An antibody Fv against a DUF2703 domain-containing protein

Our starting design was an antibody Fv, with a heavy chain (HC) and a light chain (LC), set against a mostly loop-covered face of a DUF2703 domain-containing protein from a Hydrogenedentes bacterium. Every structure and binding effect here was predicted; nothing was measured.

The target: MQIRLLIFKGCPSGPKAEQVLKEVLEEEGIKDPIEIIDVPDMETAIREHFLGSPTIQINGRDIEESRQHDAPCYGCRIYRTPEGDSGVPPKELIRSAIRKASDGNN

The starting design: VH: EVQLQQSGPELVRPGASMKISCKASGYTSDDYVMNWVKQSHGKNLEWIGLIYSDRDYTSYNQKFKGKATLTVDKSSSTAYMELLSLTSEDSAVYYCARTDYDDYYGPDLEYWGQGTTLTVSS VL: QAVVTQESALTTSPGETVTLTCRSSTGIKIADADVNWVQEKPDHLFTGLIGGTSNRFPGVPARFSGSLIGDKAALTITGAQTEDEAIYFCALNHAMIYVFGGGTKLTVL

Folding the sequences together gives this model.
């Protein structure tokens, strides 16, 4: 399983998202390493399909399925949750993406 | 350690533009984030925006879009803020505030310049 | 568009522990922001104290600490000294947008 965390240095949610991602991976028994990538320019954002910091990709797909076709974004990302907007992806969003990658043709 | 020296005080007419400089010295990194801050009448602080030295990224307070333009001259370790279409409401003390981001943590307000007083006369 | 609220003034005595707080009054969770604490002393002398909510900058006295307490960011001065009399600002960085609080005037008597 390829696990990528794409970040923009200075967005506050990068370290927090890394911690949340580690916790979910441990809970799901996934031992694959997290590849952490800094996105330094818009060219890289386009190439990597960066949707703002943090972006989490499982096997090359964004964890937020509804946004797979959104335009790349060079900056900080906001996740909408029932409790309000957050810079940190909710655990359930990450867990769902991991389970889909484990169960399907990925 | 970084030391920040800002350009001197300015008295300008309404409608003019002006540019404030902020030059770093001491032990400096080439990779930094410069923040700009407005202080009105020695009290309230308003964040204007930030600029990265090493990438093409700026972020502005919506209130200051169209008012302020941030630039960096990396070769001289100098950051600039240009203020446009000045009015009496722009009279304030302006600060640069910087961090060198060798560490991953965000664009902190670690080192501060001495301030630049802007007076817009009627 | 967050509004950041701080106590307007606090009074303490030398040797006492005092805690200054910083709260967002809009939909930004304080835990999702990075908080800076900044000290203003007379003659417009600004010094950064804390970044990343809890990270003390080099050279800042160890009596200053930053933390989260419930829905607030906090600056704690453990064993306040007379030279700590100053105005303290918090600044919340959420998604690369800073918002300053109104500042807390700390008096040490």
């Amino acid at each position: 399983m390829q696990i990528r965390l794409l970040i923009f240095k200075g967005c506050p949610s990068g370290p927090k998202a890394e911690q949340v991602l580690k916790e979910v991976l441990e809970e799901e028994g996934i031992k694959d390493p997290i590849e952490i990538i800094d996105v330094p320019d818009m060219e890289t954002a386009i190439r990597e399909h960066f949707l703002g910091s943090p972006t989490i990709q499982i096997n090359g797909r964004d964890i937020e399925e509804s946004r797979q076709h959104d335009a790349p974004c060079y900056g900080c990302r906001i996740y909408r949750t029932p409790e309000g907007d957050s810079g940190v992806p909710p655990k359930e969003l990450i867990r769902s993406a991991i389970r889909k990658a484990s169960d399907g043709n990925n | 350690e970084v030391q920040l020296q800002q350009s001197g005080p300015e008295l300008v007419r309404p409608g003019a533009s002006m540019k404030i400089s902020c030059k770093a010295s001491g032990y400096t990194s080439d990779d930094y984030v410069m923040n700009w801050v407005k202080q009105s009448h020695g009290k309230n602080l308003e964040w204007i925006g930030l600029i990265y030295s090493d990438r093409d990224y700026t972020s502005y307070n919506q209130k200051f879009k169209g008012k302020a333009t941030l630039t960096v001259d990396k070769s001289s370790s100098t950051a600039y803020m240009e203020l446009l279409s000045l009015t009496s409401e722009d009279s304030a003390v302006y600060y640069c505030a910087r961090t060198d981001y060798d560490d991953y943590y965000g664009p902190d307000l670690e080192y501060w310049g001495q301030g630049t007083t802007l007076t817009v006369s009627s | 568009q967050a509004v950041v609220t701080q106590e307007s003034a606090l009074t303490t005595s030398p040797g006492e522990t005092v805690t200054l707080t910083c709260r967002s009054s809009t939909g930004i969770k304080i835990a999702d922001a990075d908080v800076n604490w900044v000290q203003e002393k007379p003659d417009h002398l600004f010094t950064g104290l804390i970044g990343g909510t809890s990270n003390r900058f080099p050279g800042v006295p160890a009596r200053f600490s930053g933390s989260l307490i419930g829905d607030k960011a906090a600056l704690t001065i453990t064993g306040a000294q007379t030279e700590d009399e100053a105005i303290y600002f918090c600044a919340l960085n959420h998604a690369m947008i800073y918002v300053f609080g109104g500042g807390t005037k700390l008096t040490v008597l």

Numbering runs sequentially along each chain. Binder residues carry HC or LC, and unlabelled residues are the target's.

HC Tyr52, HC Arg55 and HC Tyr57 gathered around Phe8, with the arginine also forming a salt bridge to Asp38. LC Met96 lay against Phe8, Gly10, Cys11 and Cys76, while the first light-chain loop reached Pro12, Lys16 and Ser86. Each variant was built on the best design so far, the reference, and compared with it.

With lysine in place of HC Arg55 and glutamate in place of LC Asp34, predicted affinity turned out lower. The glutamate preserved the salt bridge to Lys16. The lysine stayed on Phe8 and found the Lys9 backbone, but lost Asp38, Pro40 and a hydrogen bond to the Val39 backbone, suggesting that charge alone could not replace arginine's branched tip.

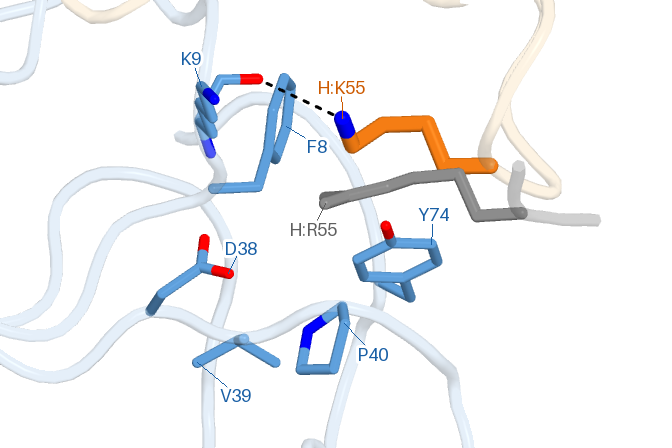
Lysine (orange) in place of HC Arg55 (gray), with the target's Phe8, Asp38 and Val39 in blue. Dashes in these pictures mark polar contacts in a single prediction; the description keeps to bonds found in a majority of the models.

Asparagine in place of HC Gly106, with tyrosine in place of LC Asn93, greatly weakened predicted binding. No reliable pose emerged. Both original residues had only grazed the target near Gly10, so larger side chains may have lacked room.

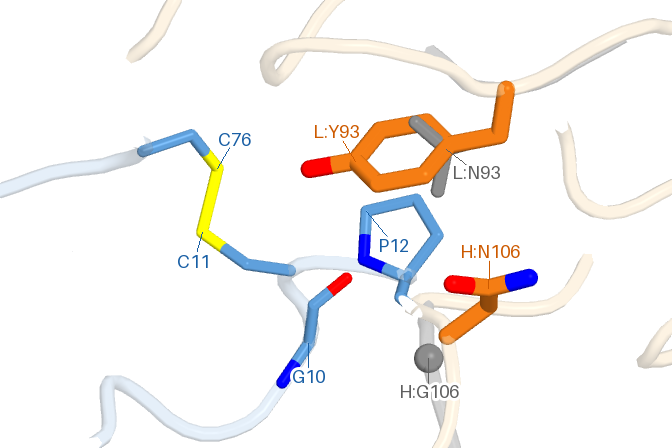
Tyrosine in place of LC Asn93 and asparagine in place of HC Gly106, overlaid on the reference pose near Gly10 and Pro12.

As far as modelled binding went, isoleucine in place of HC Arg55 and glutamine in place of HC Tyr104 were detrimental. The binder sat differently: the isoleucine lay against Pro15, Lys16 and Gln19, far from the arginine's partners, and the glutamine met Cys76 and Ile78, where the tyrosine had touched Ile7 and Pro15.

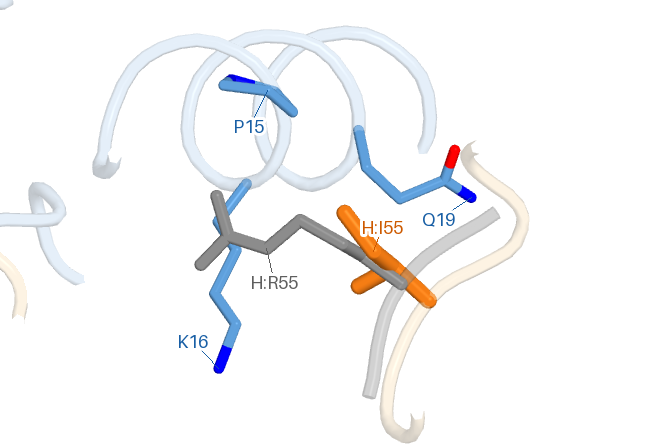
Isoleucine in place of HC Arg55 near Pro15, Lys16 and Gln19, with the reference overlaid on the variant's pose.

Next came valine in place of LC Ala31 and phenylalanine in place of LC Met96, and computed binding deteriorated. The valine retained a backbone hydrogen bond to Lys16. The phenylalanine kept methionine's partners and added Pro12, although HC Pro107 left Gly10. These contacts did not clearly explain the decline.

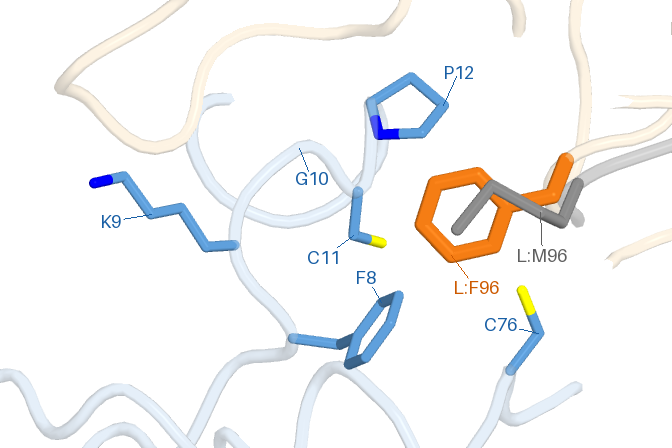
Phenylalanine in place of LC Met96, among Phe8, Gly10, Cys11, Pro12 and Cys76.

Carrying glutamate in place of HC Arg55 and tyrosine in place of LC His94, the binder was predicted to interact far more weakly. It had no dependable pose. The histidine had made only glancing contacts, whereas reversing the arginine's charge would be expected to turn attraction to Asp38 into repulsion.

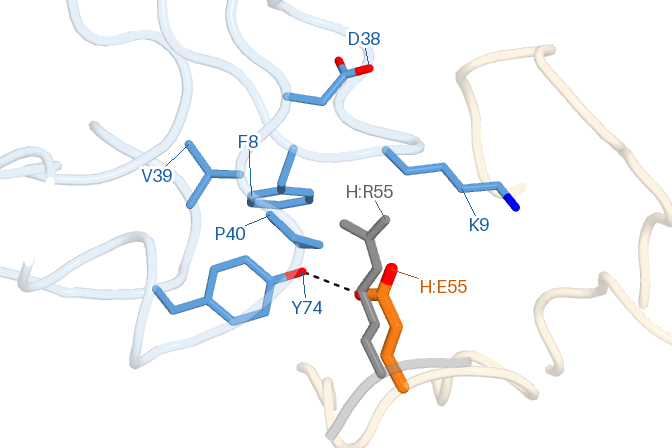
Glutamate in place of HC Arg55, with Phe8, Asp38 and Val39.

For alanine in place of HC Asp56 and tyrosine in place of LC Ala33, the computed verdict was unfavorable. HC position 56 remained at the fringe of Tyr74. The tyrosine lost alanine's backbone hydrogen bond to Lys16 and merely brushed that residue, so its bulk apparently bought little.

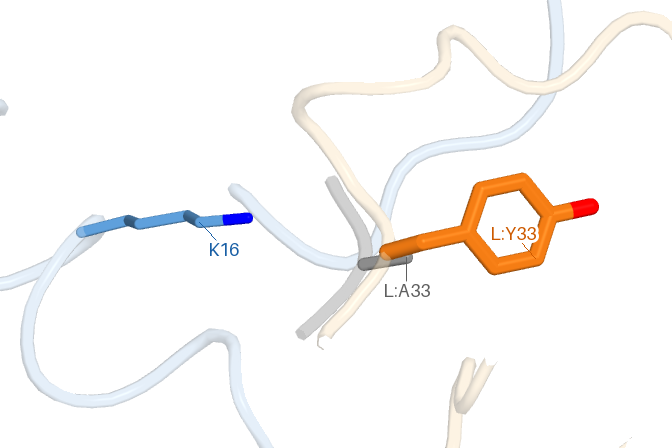
Tyrosine in place of LC Ala33, beside Lys16.

Predicted affinity following glycine in place of HC Tyr57 and asparagine in place of LC Asp34 was much lower. The complex could not be placed with confidence. The pair removed both a ring that covered Phe8 and Tyr74 and the charge facing Lys16; either might have mattered.

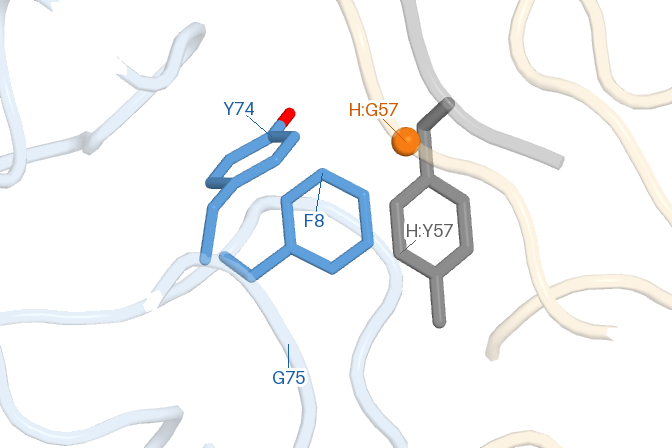
Glycine in place of HC Tyr57, near Phe8, Tyr74 and Gly75.

Phenylalanine in place of HC Tyr101, with tyrosine in place of LC His94, strengthened predicted binding. Where histidine had skimmed Pro12, Ile78 and Gly87, the longer tyrosine rested on Ile78 and hydrogen-bonded to the Gly87 backbone. The phenylalanine gave up steady contact with Lys9. That made the tyrosine the likelier contributor, though neither mutation was tested alone. Both were carried into the new reference.

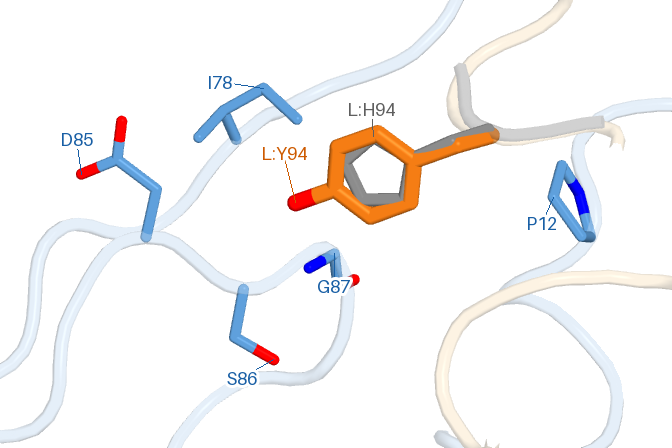
Tyrosine in place of LC His94, near Ile78, Ser86 and Gly87.

For modelled binding, asparagine in place of HC Arg55 and proline in place of LC Ala95 were highly detrimental. The short, neutral asparagine traded Phe8, Asp38 and Val39 for a hydrogen bond to Tyr74. The proline touched Gly87 rather than Cys76, and may have reshaped its loop.

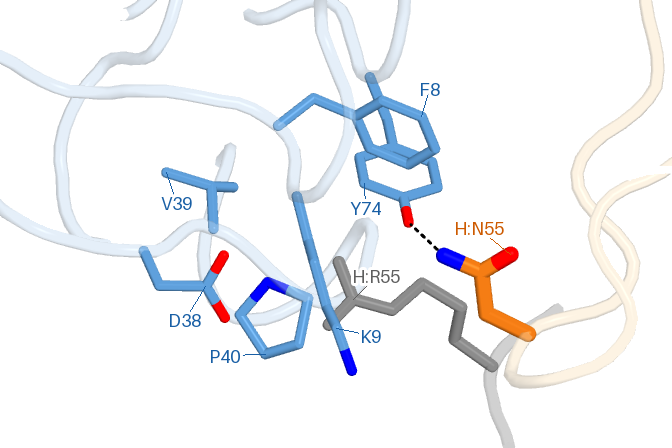
Asparagine in place of HC Arg55, with Phe8, Asp38 and Tyr74.

With asparagine in place of HC Tyr57 and leucine in place of LC Asp32, computed binding fell sharply. No convincing pose remained. Asparagine could hardly cover Phe8, Tyr74 and Gly75 as the ring had, and leucine's side chain could not inherit the hydrogen bond to Ser86.

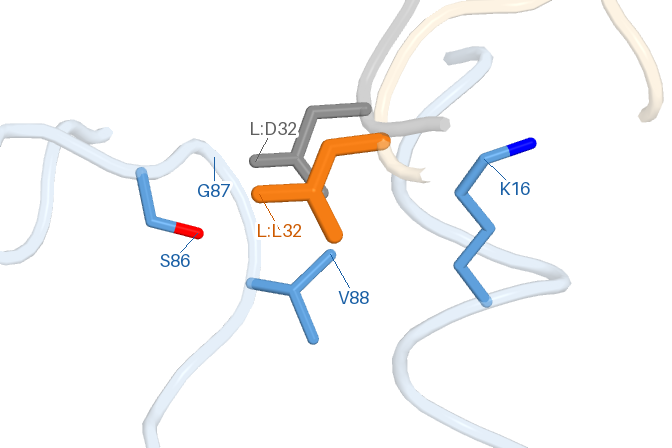
Leucine in place of LC Asp32, near Lys16, Ser86 and Val88.

A binder carrying alanine in place of HC Arg55 and leucine in place of LC Ala95 formed a far weaker predicted interaction. Its placement was uncertain. Alanine could not bridge to Asp38, and that loss obscured whether leucine suited the spot beside Cys76.

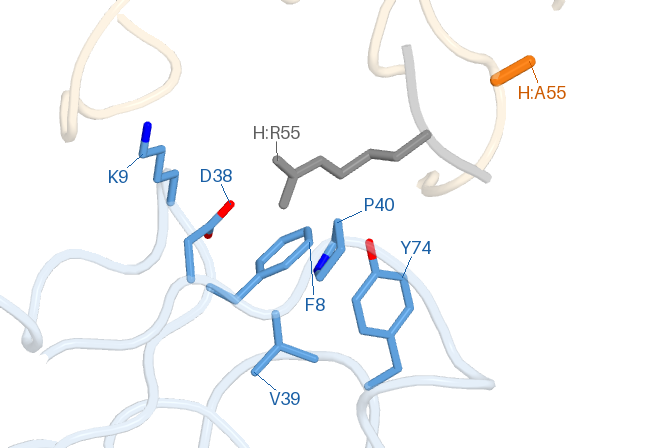
Alanine in place of HC Arg55, overlaid on the reference pose near Phe8 and Asp38.

The variant with glutamine in place of HC Arg55 and asparagine in place of HC Tyr104 was predicted to bind less well. Glutamine hydrogen-bonded to the Pro40 backbone but let go of Phe8, Asp38 and Val39, so polarity seemed a poor substitute for arginine. HC position 104 had no steady contact before or after, while LC Met96 slipped off Phe8 and Gly10.

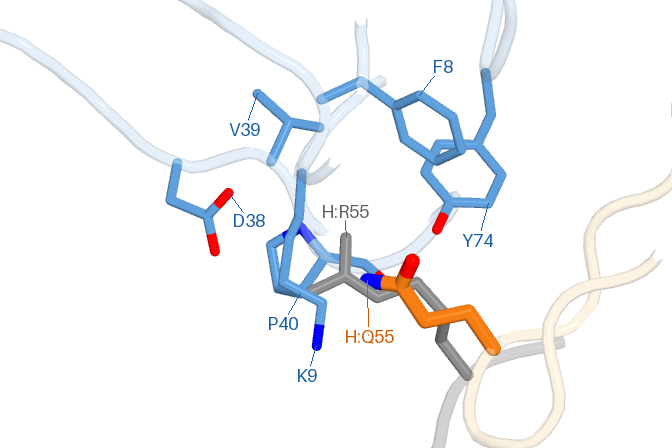
Glutamine in place of HC Arg55, with Asp38, Val39 and Pro40.

After leucine in place of HC Arg55 and serine in place of HC Asp56, predicted affinity came out far lower. The pose was unresolved. The aspartate had scarcely met Tyr74, so suspicion fell on the leucine, which offered nothing to Asp38 or the Val39 backbone.

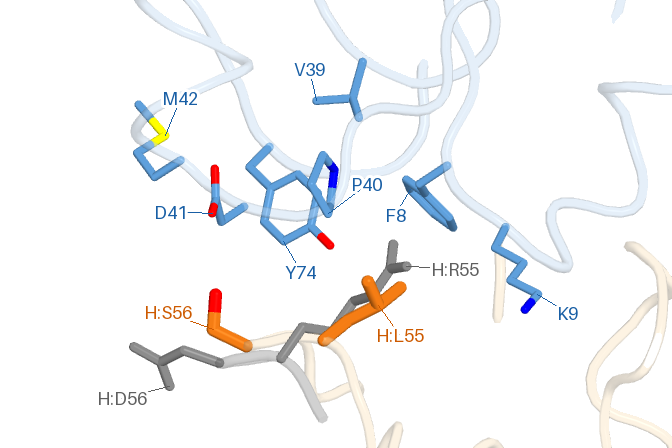
Leucine in place of HC Arg55 and serine in place of HC Asp56, near Phe8, Val39 and Tyr74.

Tyrosine in place of LC Gly27 and tryptophan in place of LC Asp32 weakened modelled binding. Like the glycine, the tyrosine only skirted the loop around Asp85. The tryptophan spread over Lys16, Ser86 and Val88, but the hydrogen bonds to Ser86 and from LC Ala33 to Lys16 disappeared. Extra packing apparently did not compensate.

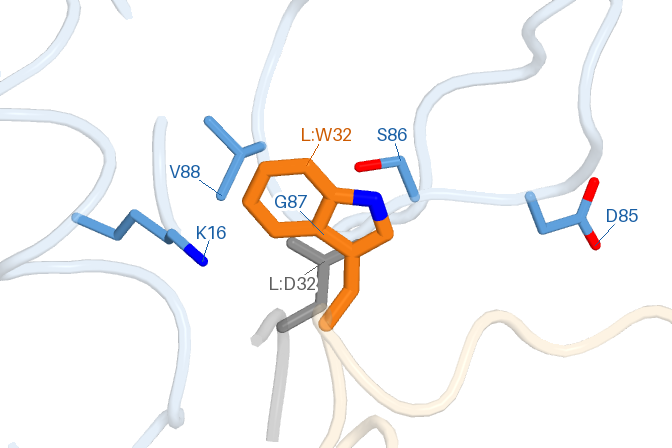
Tryptophan in place of LC Asp32, with Lys16, Ser86 and Val88.

As for glycine in place of HC Arg55 and glutamate in place of HC Tyr104, the predicted effect was very harmful. No trustworthy pose was found. The tyrosine had held no steady contact, so stripping away the side chain that engaged Phe8 and Asp38 was the more obvious explanation.

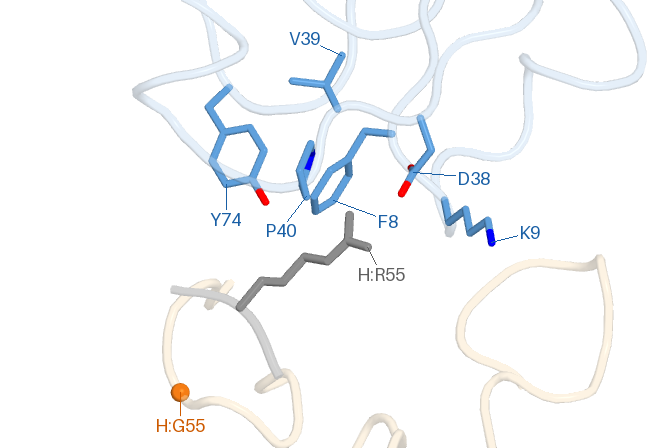
Glycine in place of HC Arg55, overlaid on the reference pose near Phe8, Asp38 and Val39.

With methionine in place of LC Asp34 and phenylalanine in place of LC Met96, computed binding deteriorated greatly. The new methionine touched Pro12 and Lys16 but could form no salt bridge. The phenylalanine gained Pro12 and lost Gly10. Both variants with this ring had fared worse, hinting that a flexible chain fitted better.

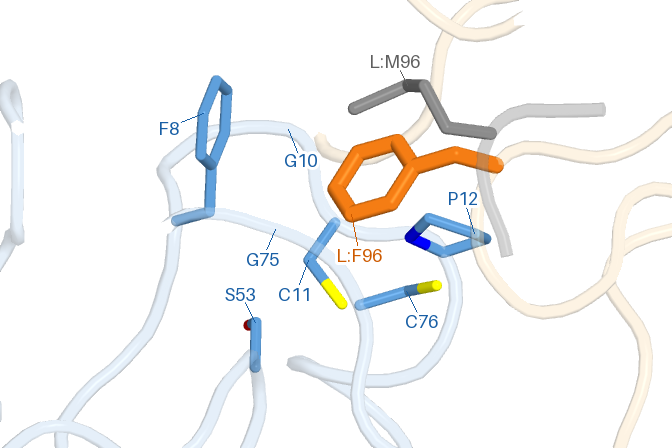
Phenylalanine in place of LC Met96, near Phe8, Cys11, Pro12 and Cys76.

Carrying glutamine in place of HC Asp108 and isoleucine in place of LC Ala95, the binder made a stronger predicted interaction. Isoleucine kept alanine's contact with Cys76 and extended to Ile78, plausibly covering more hydrophobic surface. HC position 108 had no steady contact either way, though an indirect effect was possible. The first light-chain loop also gained Glu83 and a backbone hydrogen bond to Asp85, while losing one to Lys16. Both mutations joined the reference.

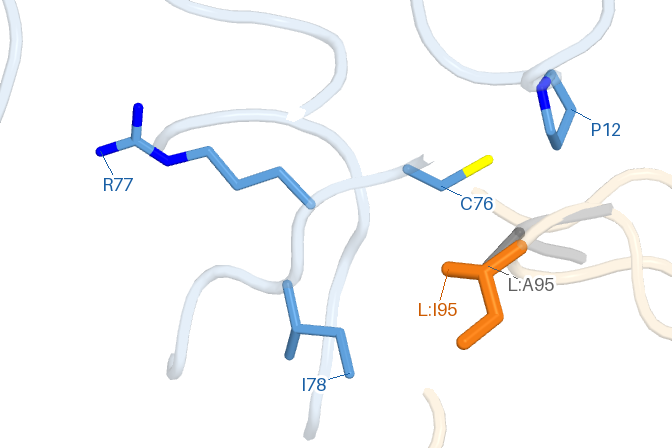
Isoleucine in place of LC Ala95, beside Cys76 and Ile78.

For valine in place of HC Arg55 and tyrosine in place of LC Ile95, the computed verdict was strongly unfavorable. The binder found no credible pose. Valine could not pair with Asp38, and tyrosine may have been too large for the space by Cys76 and Ile78.

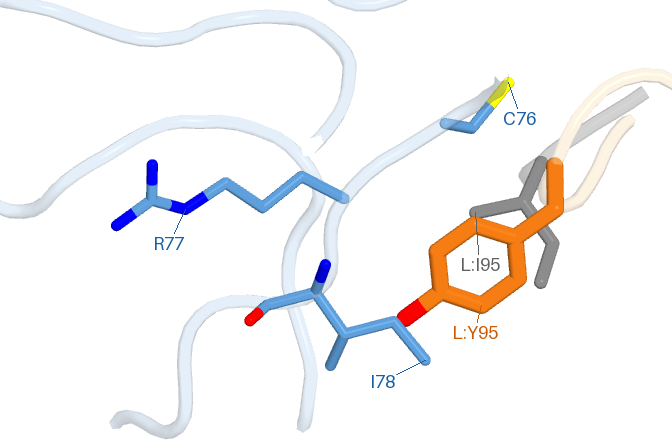
Tyrosine in place of LC Ile95, overlaid on the reference pose near Cys76, Arg77 and Ile78.

The best design overall therefore carried HC Phe101, HC Gln108, LC Tyr94 and LC Ile95. It was predicted to bind far better than the start, with a confidently modelled interface.

Its sequence: VH: EVQLQQSGPELVRPGASMKISCKASGYTSDDYVMNWVKQSHGKNLEWIGLIYSDRDYTSYNQKFKGKATLTVDKSSSTAYMELLSLTSEDSAVYYCARTDFDDYYGPQLEYWGQGTTLTVSS VL: QAVVTQESALTTSPGETVTLTCRSSTGIKIADADVNWVQEKPDHLFTGLIGGTSNRFPGVPARFSGSLIGDKAALTITGAQTEDEAIYFCALNYIMIYVFGGGTKLTVL

In that final model, HC Phe101 did rest on Lys9 and Gly10, and HC Asp31 formed a salt bridge with Lys9. LC Tyr94 lay along Asp85 and Ser86, hydrogen-bonding to the Ser86 backbone, and the Lys16 contacts were no longer evident.

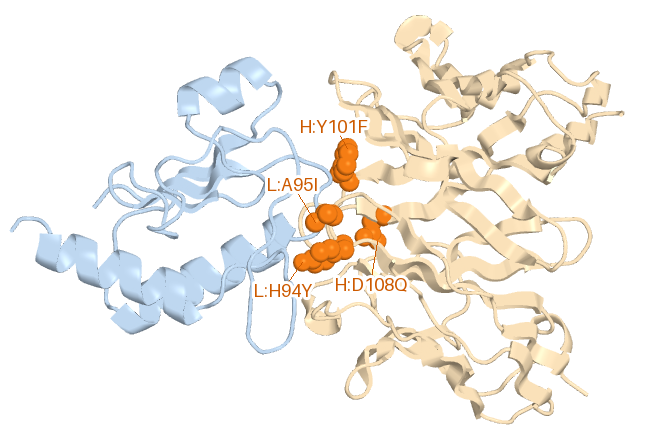
The whole final complex, with the target pale blue, the binder pale orange and the changed side chains as orange spheres.

So what does this target want? Mutations always came in pairs, so individual preferences remain inferences. Most consistently, the predictions favor arginine at HC 55, touching Phe8 while engaging Asp38 and the Val39 backbone; every variant that replaced it fared worse, even with lysine. They favor aromatic rings at HC 52 and HC 57 around Phe8, flexible methionine at LC 96 against Cys11 and Cys76, isoleucine at LC 95 reaching Ile78, and tyrosine at LC 94 beside the Ser86 loop. Aspartate remains the preferred residue at LC 32, for its hydrogen bond to Ser86, and at LC 34, beside Pro12. They argue against shrinking HC Tyr57, enlarging HC Gly106 and LC Asn93 together, putting phenylalanine at LC 96, and trading the first light-chain loop's polar contacts for bulk.